Substitutions in a minibinder against an EVE domain-containing protein from Actinoplanes

Target sequence: MAHWLFQHNPARGHCGDGDWTIRRYRDRIAAGDEVALWHSGPAGGVVAMGAIVSDPHEIPGGTAVGLRFDRWHGISRAELRFDTRFRDALILRMPAGGNPFPLEPGHWRALAERL

Starting minibinder: MRKLTLRELFQLILSKGQIKLFFKMSETARKLKKELGFSEEKVASILQENYEKSKYGFNEKILEEIVKRN

Predicted structure:
């Protein structure tokens, strides 16, 4: 079971459940993996957690996976950037990298322990 | 407004672009559950009342008064 983070710019409106395009990791991301939703920007952070509910598939916008967010709760970027288990996460180091961002087990534990 | 679930309240706040408030409310929700033992339903009620009485924001004094009643 792998863990992923998907980034969304909240200035473009609210996003949630449904198909999300991916630019990378088509051969690794799968249904049953766990996911966090990240709002970009200095006032952002994790806003939801859930699961990937489909394998990669083609839609008009490209390759996508289905996401379902089971819990909506905030863990701010301001808090996470100082958490020794999370501060080296790719979303903080290379935010321009495009969806999805892989999470290591330690990154995920830092999120999951906060609910 | 009508009684909202915690999920509905958070989604409303996010839909209004109140991002800093969402994170403050989330932090407060965790404290109410873990330190005071409130159910998620009670947490939603407490936070919604704070939101409405704070003119769609958050106020620590108002929160404390609501918590004392519960």
């Amino acid at each position: 079971m792998a863990h992923w983070l998907f980034q969304h710019n909240p200035a473009r409106g609210h996003c949630g459940d449904g198909d999300w395009t991916i630019r990378r990791y088509r051969d690794r991301i799968a249904a049953g993996d766990e996911v966090a939703l990240w709002h970009s920007g200095p006032a952002g952070g994790v806003v939801a957690m859930g699961a990937i509910v489909s394998d990669p598939h083609e839609i008009p916008g490209g390759t996508a996976v289905g996401l379902r967010f089971d819990r909506w709760h905030g863990i701010s970027r301001a808090e996470l950037r100082f958490d020794t288990r999370f501060r080296d996460a790719l979303i903080l180091r290379m935010p321009a990298g495009g969806n999805p961002f892989p999470l290591e087990p330690g990154h995920w534990r830092a999120l999951a322990e906060r609910l | 407004m009508r009684k909202l679930t915690l999920r509905e309240l958070f989604q409303l706040i996010l839909s209004k672009g109140q991002i800093k408030l969402f994170f403050k409310m989330s932090e407060t929700a965790r404290k109410l559950k873990k330190e005071l033992g409130f159910s998620e339903e009670k947490v939603a009620s407490i936070l919604q009342e704070n939101y409405e009485k704070s003119k769609y924001g958050f106020n620590e004094k108002i929160l404390e008064e609501i918590v004392k009643r519960n």

All structures and changes in binding described here were predicted by computation, and none was measured.

1. Met25Leu, in the binder's second helix, was predicted to improve binding over the starting design. Neither methionine nor leucine kept up any contact with the target, so the interface did not explain the gain. Leucine is less flexible and suits helices well, and it may have steadied the binder itself. This variant became the running best.

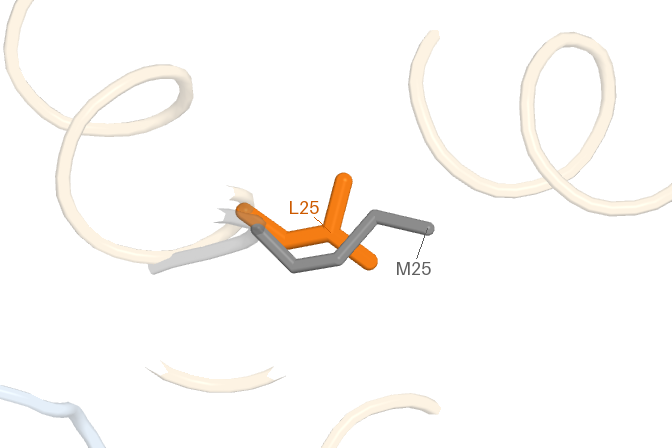
Met25Leu, with no target residue near enough to draw; close-ups show the old side chain in gray, the new one in orange and target residues in blue. Each close-up shows one of several predicted models, with close polar atoms joined by dashes; the text counts only contacts that most of the models share.

2. Phe22Trp was expected to give a much weaker binder than the running best. From the second helix, phenylalanine had rested against Val47, His73 and Gly74 on the target's strands. With tryptophan, the binder could not be placed reliably on the target. The larger double ring may have been too bulky for this site, though no dependable structure was available to show it.

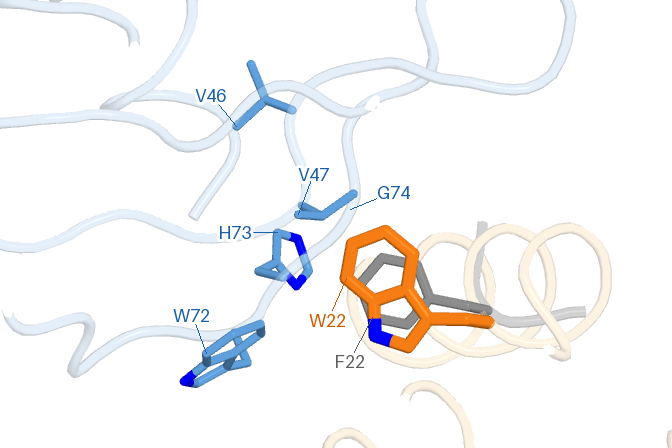
Phe22Trp with target residues Val46, Val47, Trp72, His73 and Gly74.

3. Ser26Asp, a helical turn further along, was predicted to impair binding. Serine had lain against target His73 and Gly74, with a backbone hydrogen bond involving the first and a hydrogen bond to the backbone of the second. Aspartate kept the Gly74 bond but lost the one with His73. Binder Leu14 and Ile19 gained contacts, while binder Phe10 left target His73 and binder Arg30 lost its salt bridge to target Glu79. A larger, charged group so close to the strand probably disturbed the surrounding fit.

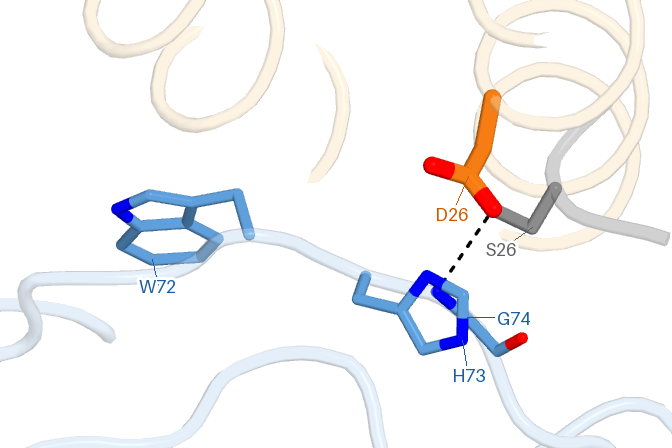
Ser26Asp with target residues Trp72, His73 and Gly74.

4. The Lys20Tyr variant was expected to be a weaker binder. Lysine, early in the second helix, had leaned on Ala43 in a target loop, whereas tyrosine found no lasting partner. A new hydrogen bond from binder Arg30 to the backbone of target Arg114 did not compensate. The flexible lysine chain apparently reached the loop more readily than a rigid ring could.

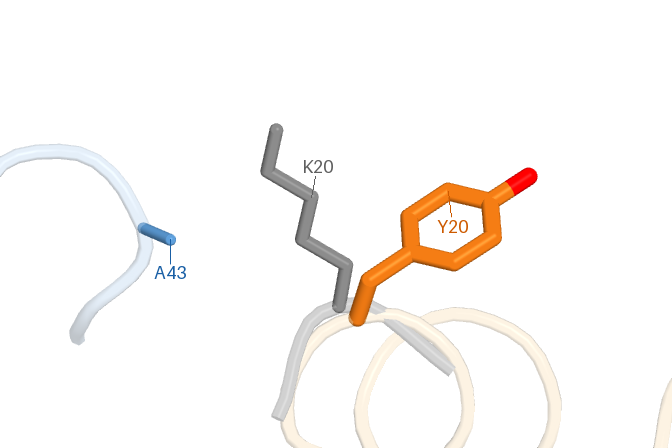
Lys20Tyr with target residue Ala43.

5. Gln11Val, in the first helix, was predicted to impair binding severely. Glutamine had lain against target Trp72, and the valine variant yielded no trustworthy arrangement of the complex. Valine is shorter and branches next to the backbone, so it may have both fallen short of the tryptophan ring and made the helix less stable.

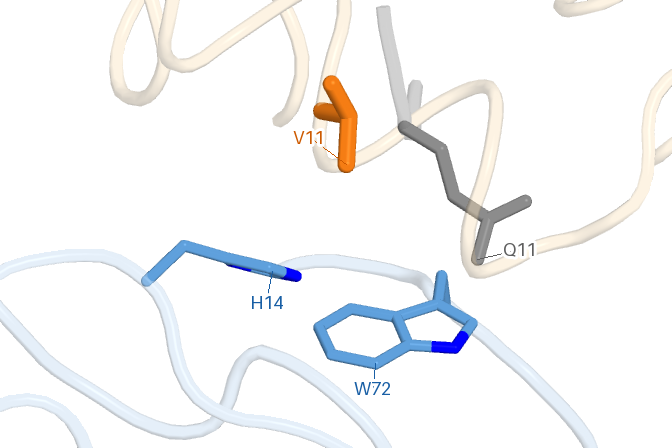
Gln11Val, laid onto the earlier design's pose, with target residues His14 and Trp72.

6. With Lys20Pro, the design was expected to be a weaker binder than the running best. Like tyrosine, proline failed to keep lysine's contact with target Ala43. Proline also restricts the backbone, but the loss common to both substitutions suggested that reaching this loop was what mattered.

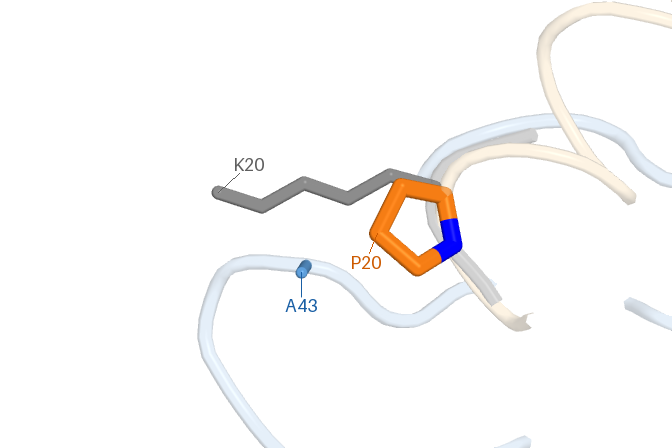
Lys20Pro with target residue Ala43.

7. Arg30Trp, later in the second helix, was predicted to impair binding. Arginine had formed a salt bridge with target Glu79 while lying alongside target Arg114. Tryptophan stayed against Arg114 and hydrogen bonded to its backbone, but a neutral ring cannot form an ion pair. The new bond seemed a poor exchange for the salt bridge.

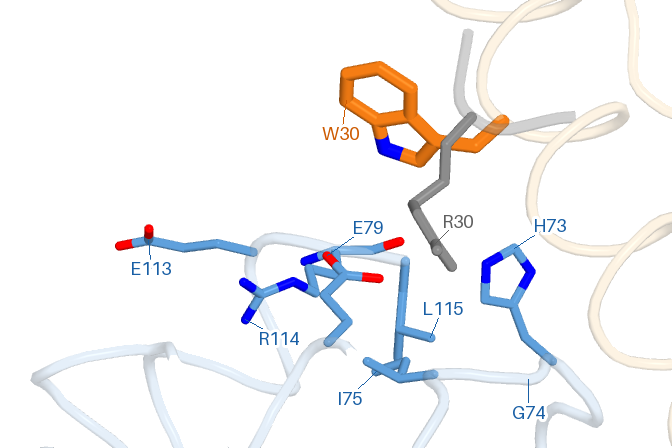
Arg30Trp with nearby target residues, including Gly74, Glu79 and Arg114.

8. Phe22Leu was expected to make the design a weaker binder. Leucine preserved phenylalanine's contacts with target Val47 and Gly74 but no longer reached His73, and binder Leu14 picked up a contact with Val47. Taken with the tryptophan result, this suggested that the site needed more than a hydrophobic group, and favored the size and flat shape of a phenyl ring.

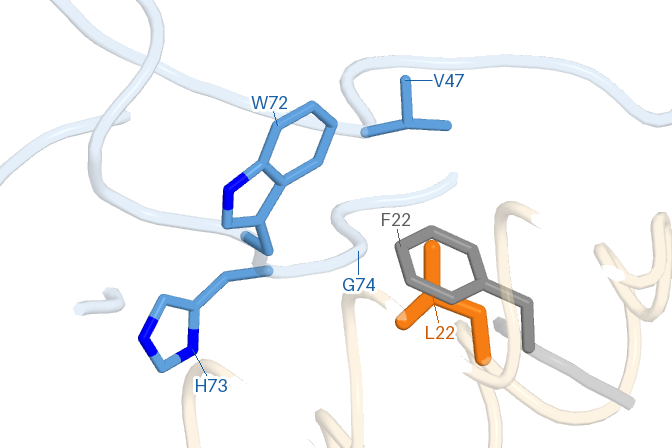
Phe22Leu with target residues Val47, Trp72, His73 and Gly74.

9. Lys34Arg was predicted to leave binding essentially unchanged. Both side chains, extending from the second helix, hydrogen bonded to the backbone of target Glu113. Either long, basic residue can donate such a bond, which probably made them interchangeable here. The running best kept its lysine.

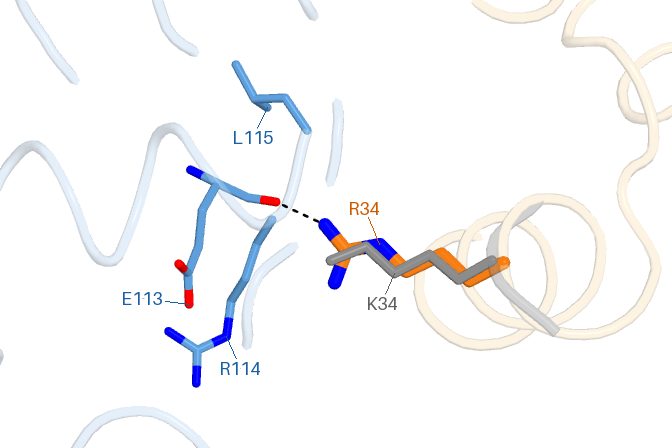
Lys34Arg with target residues Glu113, Arg114 and Leu115.

10. For Arg30Lys, the prediction was impaired binding. Lysine lay against target His73 and hydrogen bonded to the backbone of Gly74, but it did not reproduce arginine's salt bridge with Glu79 or its contact with Arg114. Binder Ser15 gained a contact with target His14, and binder Phe10 lost one with His73. Positive charge alone was apparently insufficient without arginine's reach and broad guanidinium group.

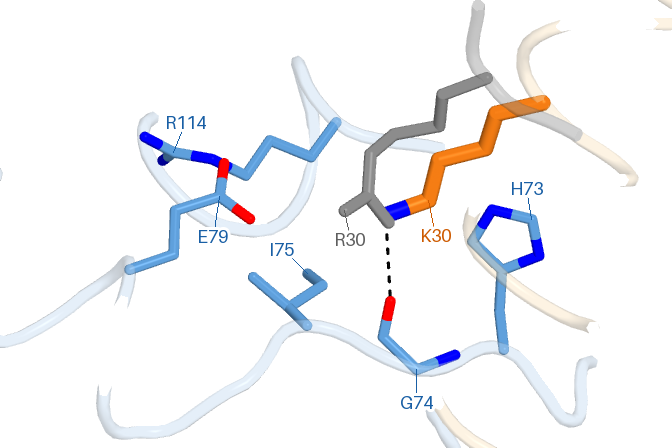
Arg30Lys with nearby target residues, including His73, Gly74, Glu79 and Arg114.

11. Arg30Met was expected to yield a weaker binder. Methionine touched only target His73, giving up the links to Glu79 and Arg114, and binder Phe10 again parted from His73. Methionine resembles the hydrocarbon stem of arginine but lacks its charged tip, so the result fitted the view that the bridge to Glu79 was valuable.

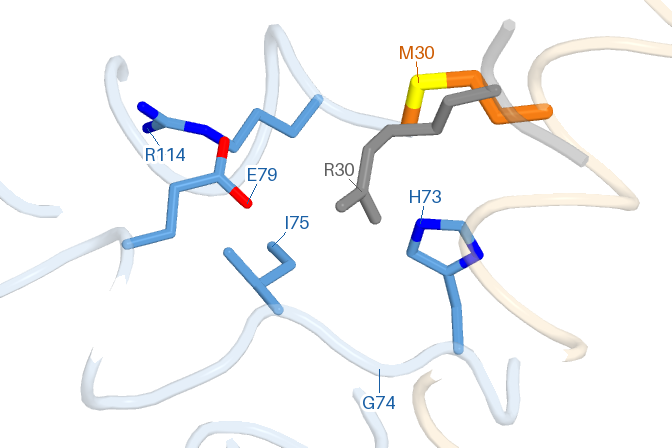
Arg30Met with nearby target residues, including His73, Glu79 and Arg114.

12. Ser26Ala was predicted to impair binding. Alanine still sat against target Gly74, but serine's hydrogen bonds and its contact with His73 were gone, and a new contact between binder Leu14 and target Val47 did not make up for them. With aspartate also disfavored, the position appeared to need a side chain that was small, uncharged and able to hydrogen bond to the strand.

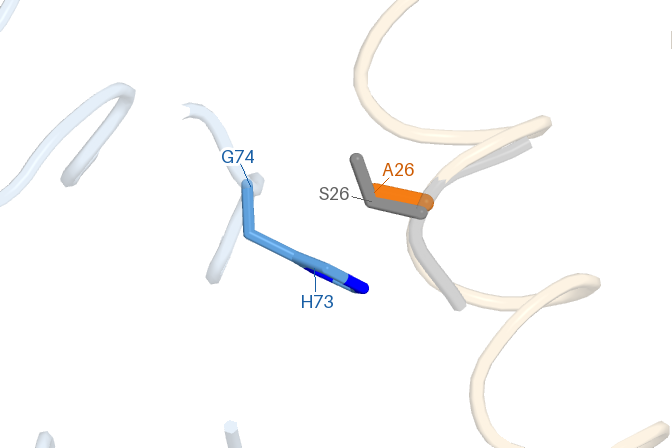
Ser26Ala with target residues His73 and Gly74.

13. The Arg7Pro variant was expected to be a far weaker binder. Arginine, in the first helix, had rested on target Trp72, and with proline the position of the binder on the target became uncertain. Proline removes the long side chain and also lacks the backbone NH used in helical hydrogen bonding. Either could have contributed, and this variant did not separate the two.

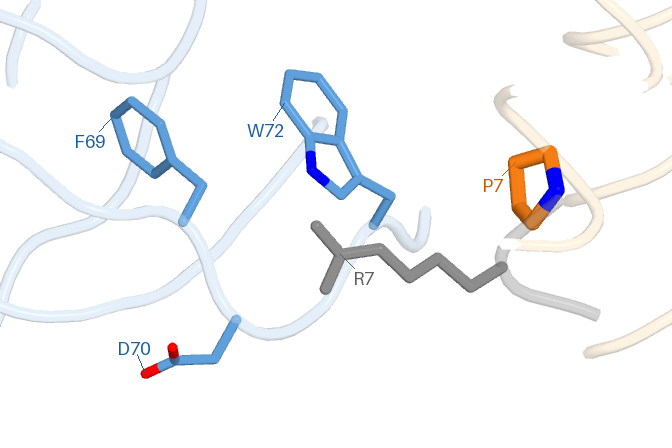
Arg7Pro, laid onto the earlier design's pose, with target residues Phe69, Asp70 and Trp72.

14. Ile19Glu, near the start of the second helix, was predicted to improve binding greatly. Isoleucine had only grazed target His39 and Ala43. Glutamate hydrogen bonded to His39 and settled against Pro10 in a target loop. Its longer side chain ends in a carboxylate that can accept a hydrogen bond from histidine, which probably turned a loose contact into a specific one. The substitution joined Met25Leu in the new running best.

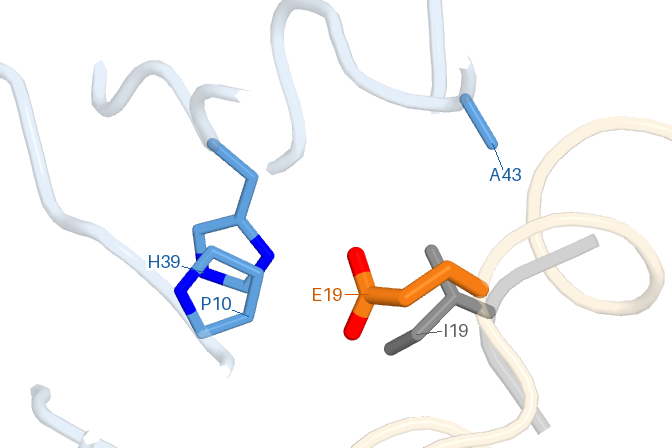
Ile19Glu with target residues Pro10, His39 and Ala43.

15. Leu14Phe, in the first helix, was predicted to impair binding sharply relative to that new running best. Leucine had contacted target Trp72, and phenylalanine added His39 and Val47, while binder Phe22 also came to touch Trp72. However, binder Arg7 lost both its contact with Trp72 and its hydrogen bond to the backbone of target Phe69, and binder Glu19 left target Pro10. The ring probably won its extra contacts by displacing more useful ones.

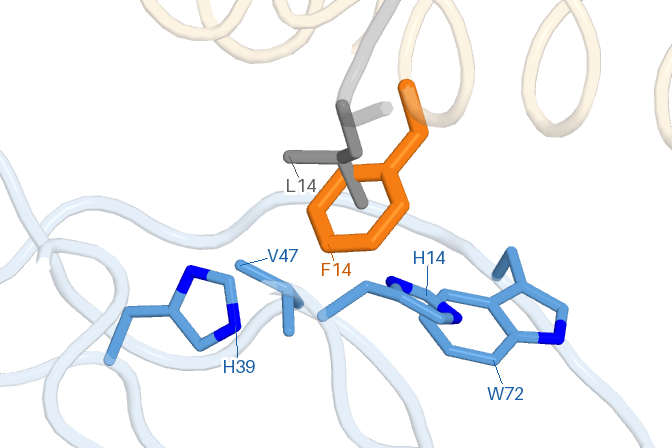
Leu14Phe with target residues His14, His39, Val47 and Trp72.

16. Leu14Ile was expected to give neither a stronger nor a weaker binder. Isoleucine reached the same target residues as phenylalanine, His39, Val47 and Trp72, but without dislodging binder Arg7, which pointed to bulk as the ring's problem. Binder Ser15 and Glu19 gained contacts with target His14 and His39, respectively, while binder Phe23 lost target Val46 and binder Lys34 lost its bond to target Glu113. These shifts seemed to cancel, and leucine was retained.

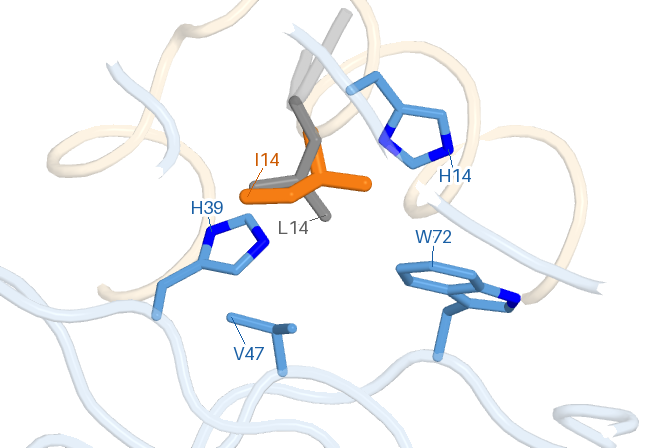
Leu14Ile with target residues His14, His39, Val47 and Trp72.

17. Phe22Leu, now made in the running best that carried Glu19, was expected to produce a much weaker binder. Phenylalanine had again spanned target Val47, His73 and Gly74, but this time the leucine variant could not be positioned with any certainty. The added hydrogen bond from Glu19 evidently did not make the ring dispensable. The contacts did not reveal why the penalty was larger than before.

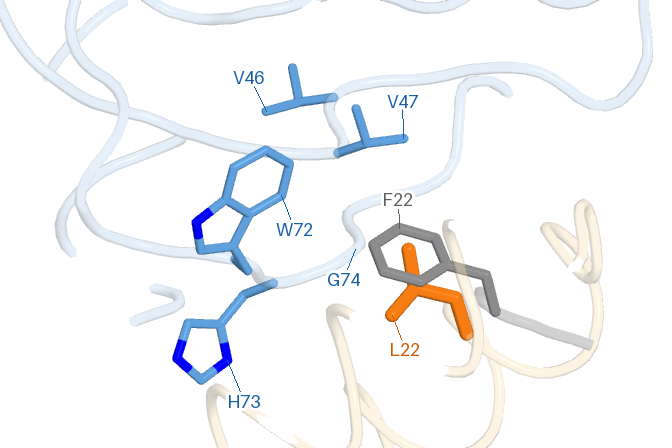
Phe22Leu with target residues Val46, Val47, Trp72, His73 and Gly74.

18. With Ser15Lys, in the first helix, the design was expected to be a stronger binder. Serine had made no persistent contact with the target, whereas lysine lay against His14 in a target loop. The longer side chain probably bridged a gap that serine could not close consistently, and lysine's greater preference for helices may also have helped. The substitution was carried into the running best.

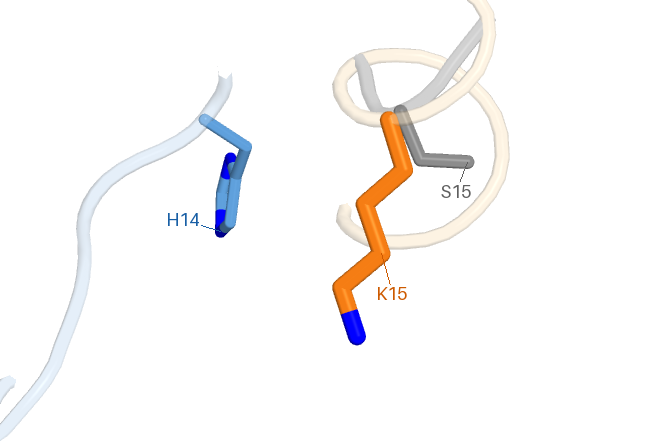
Ser15Lys with target residue His14.

19. Arg30Glu was predicted to impair binding strongly. In the running best, arginine hydrogen bonded to target His73 and the Gly74 backbone, lay against His73 and Arg114, and paired with Glu79. Glutamate kept only the contact with His73 and formed a salt bridge with target Arg71 instead. Binder Glu40, in the third helix, lost its own bridge to Arg71, and binder Phe10 lost His73. The reversed charge thus appeared to forfeit Glu79 while merely taking over a partner that the binder already had.

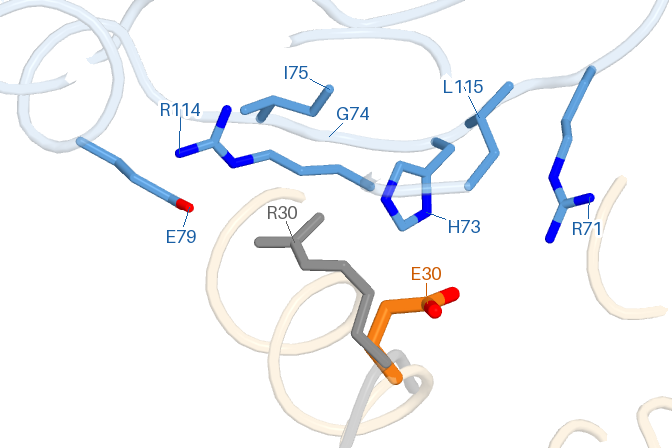
Arg30Glu with nearby target residues, including Arg71, His73, Gly74, Glu79 and Arg114.

The best design overall carried Ser15Lys + Ile19Glu + Met25Leu. Its interface was modelled with confidence, and it was expected to be a much stronger binder than the starting design.

Final minibinder: MRKLTLRELFQLILKKGQEKLFFKLSETARKLKKELGFSEEKVASILQENYEKSKYGFNEKILEEIVKRN

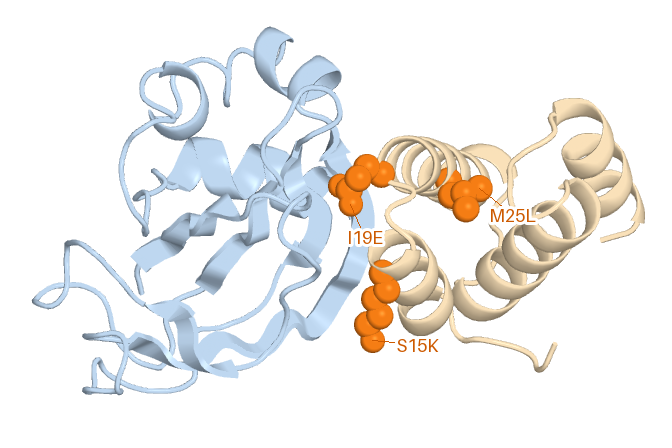
The whole final complex, with the target in pale blue, the binder in pale orange and the side chains that differ from the start as orange spheres.

The predictions favored a binder that covered the target's strands at Val47 and Trp72 to Gly74 with closely fitted side chains. From the first helix, binder Arg7, Phe10, Gln11 and Leu14 gathered around target Trp72, with Arg7 also pairing with target Asp17. Long, helix-compatible residues were preferred at binder positions 7 and 11, and a medium-sized aliphatic one, leucine or isoleucine, at 14. In the second helix, position 22 called for phenylalanine and position 26 for serine's small hydroxyl group. Binder Phe23 covered target Gly44 to Val47 and Gly74 to Ser76, although, like Phe10, it was never varied.

Around this center, the predictions favored polar side chains able to reach particular partners: arginine at binder position 30 for target Glu79 and the Gly74 backbone, glutamate at 19 for target His39, and lysines at 15 and 20 for target His14 and Ala43. Either lysine or arginine served at 34, and leucine was preferred to methionine at 25 without any direct contact. The changes to avoid were proline at 7 or 20, valine at 11, phenylalanine at 14, tyrosine at 20, a larger ring or an aliphatic substitute at 22, aspartate or alanine at 26, and every tested replacement of Arg30, above all the acidic one. Added contacts did not improve predicted binding when established ones were lost in exchange.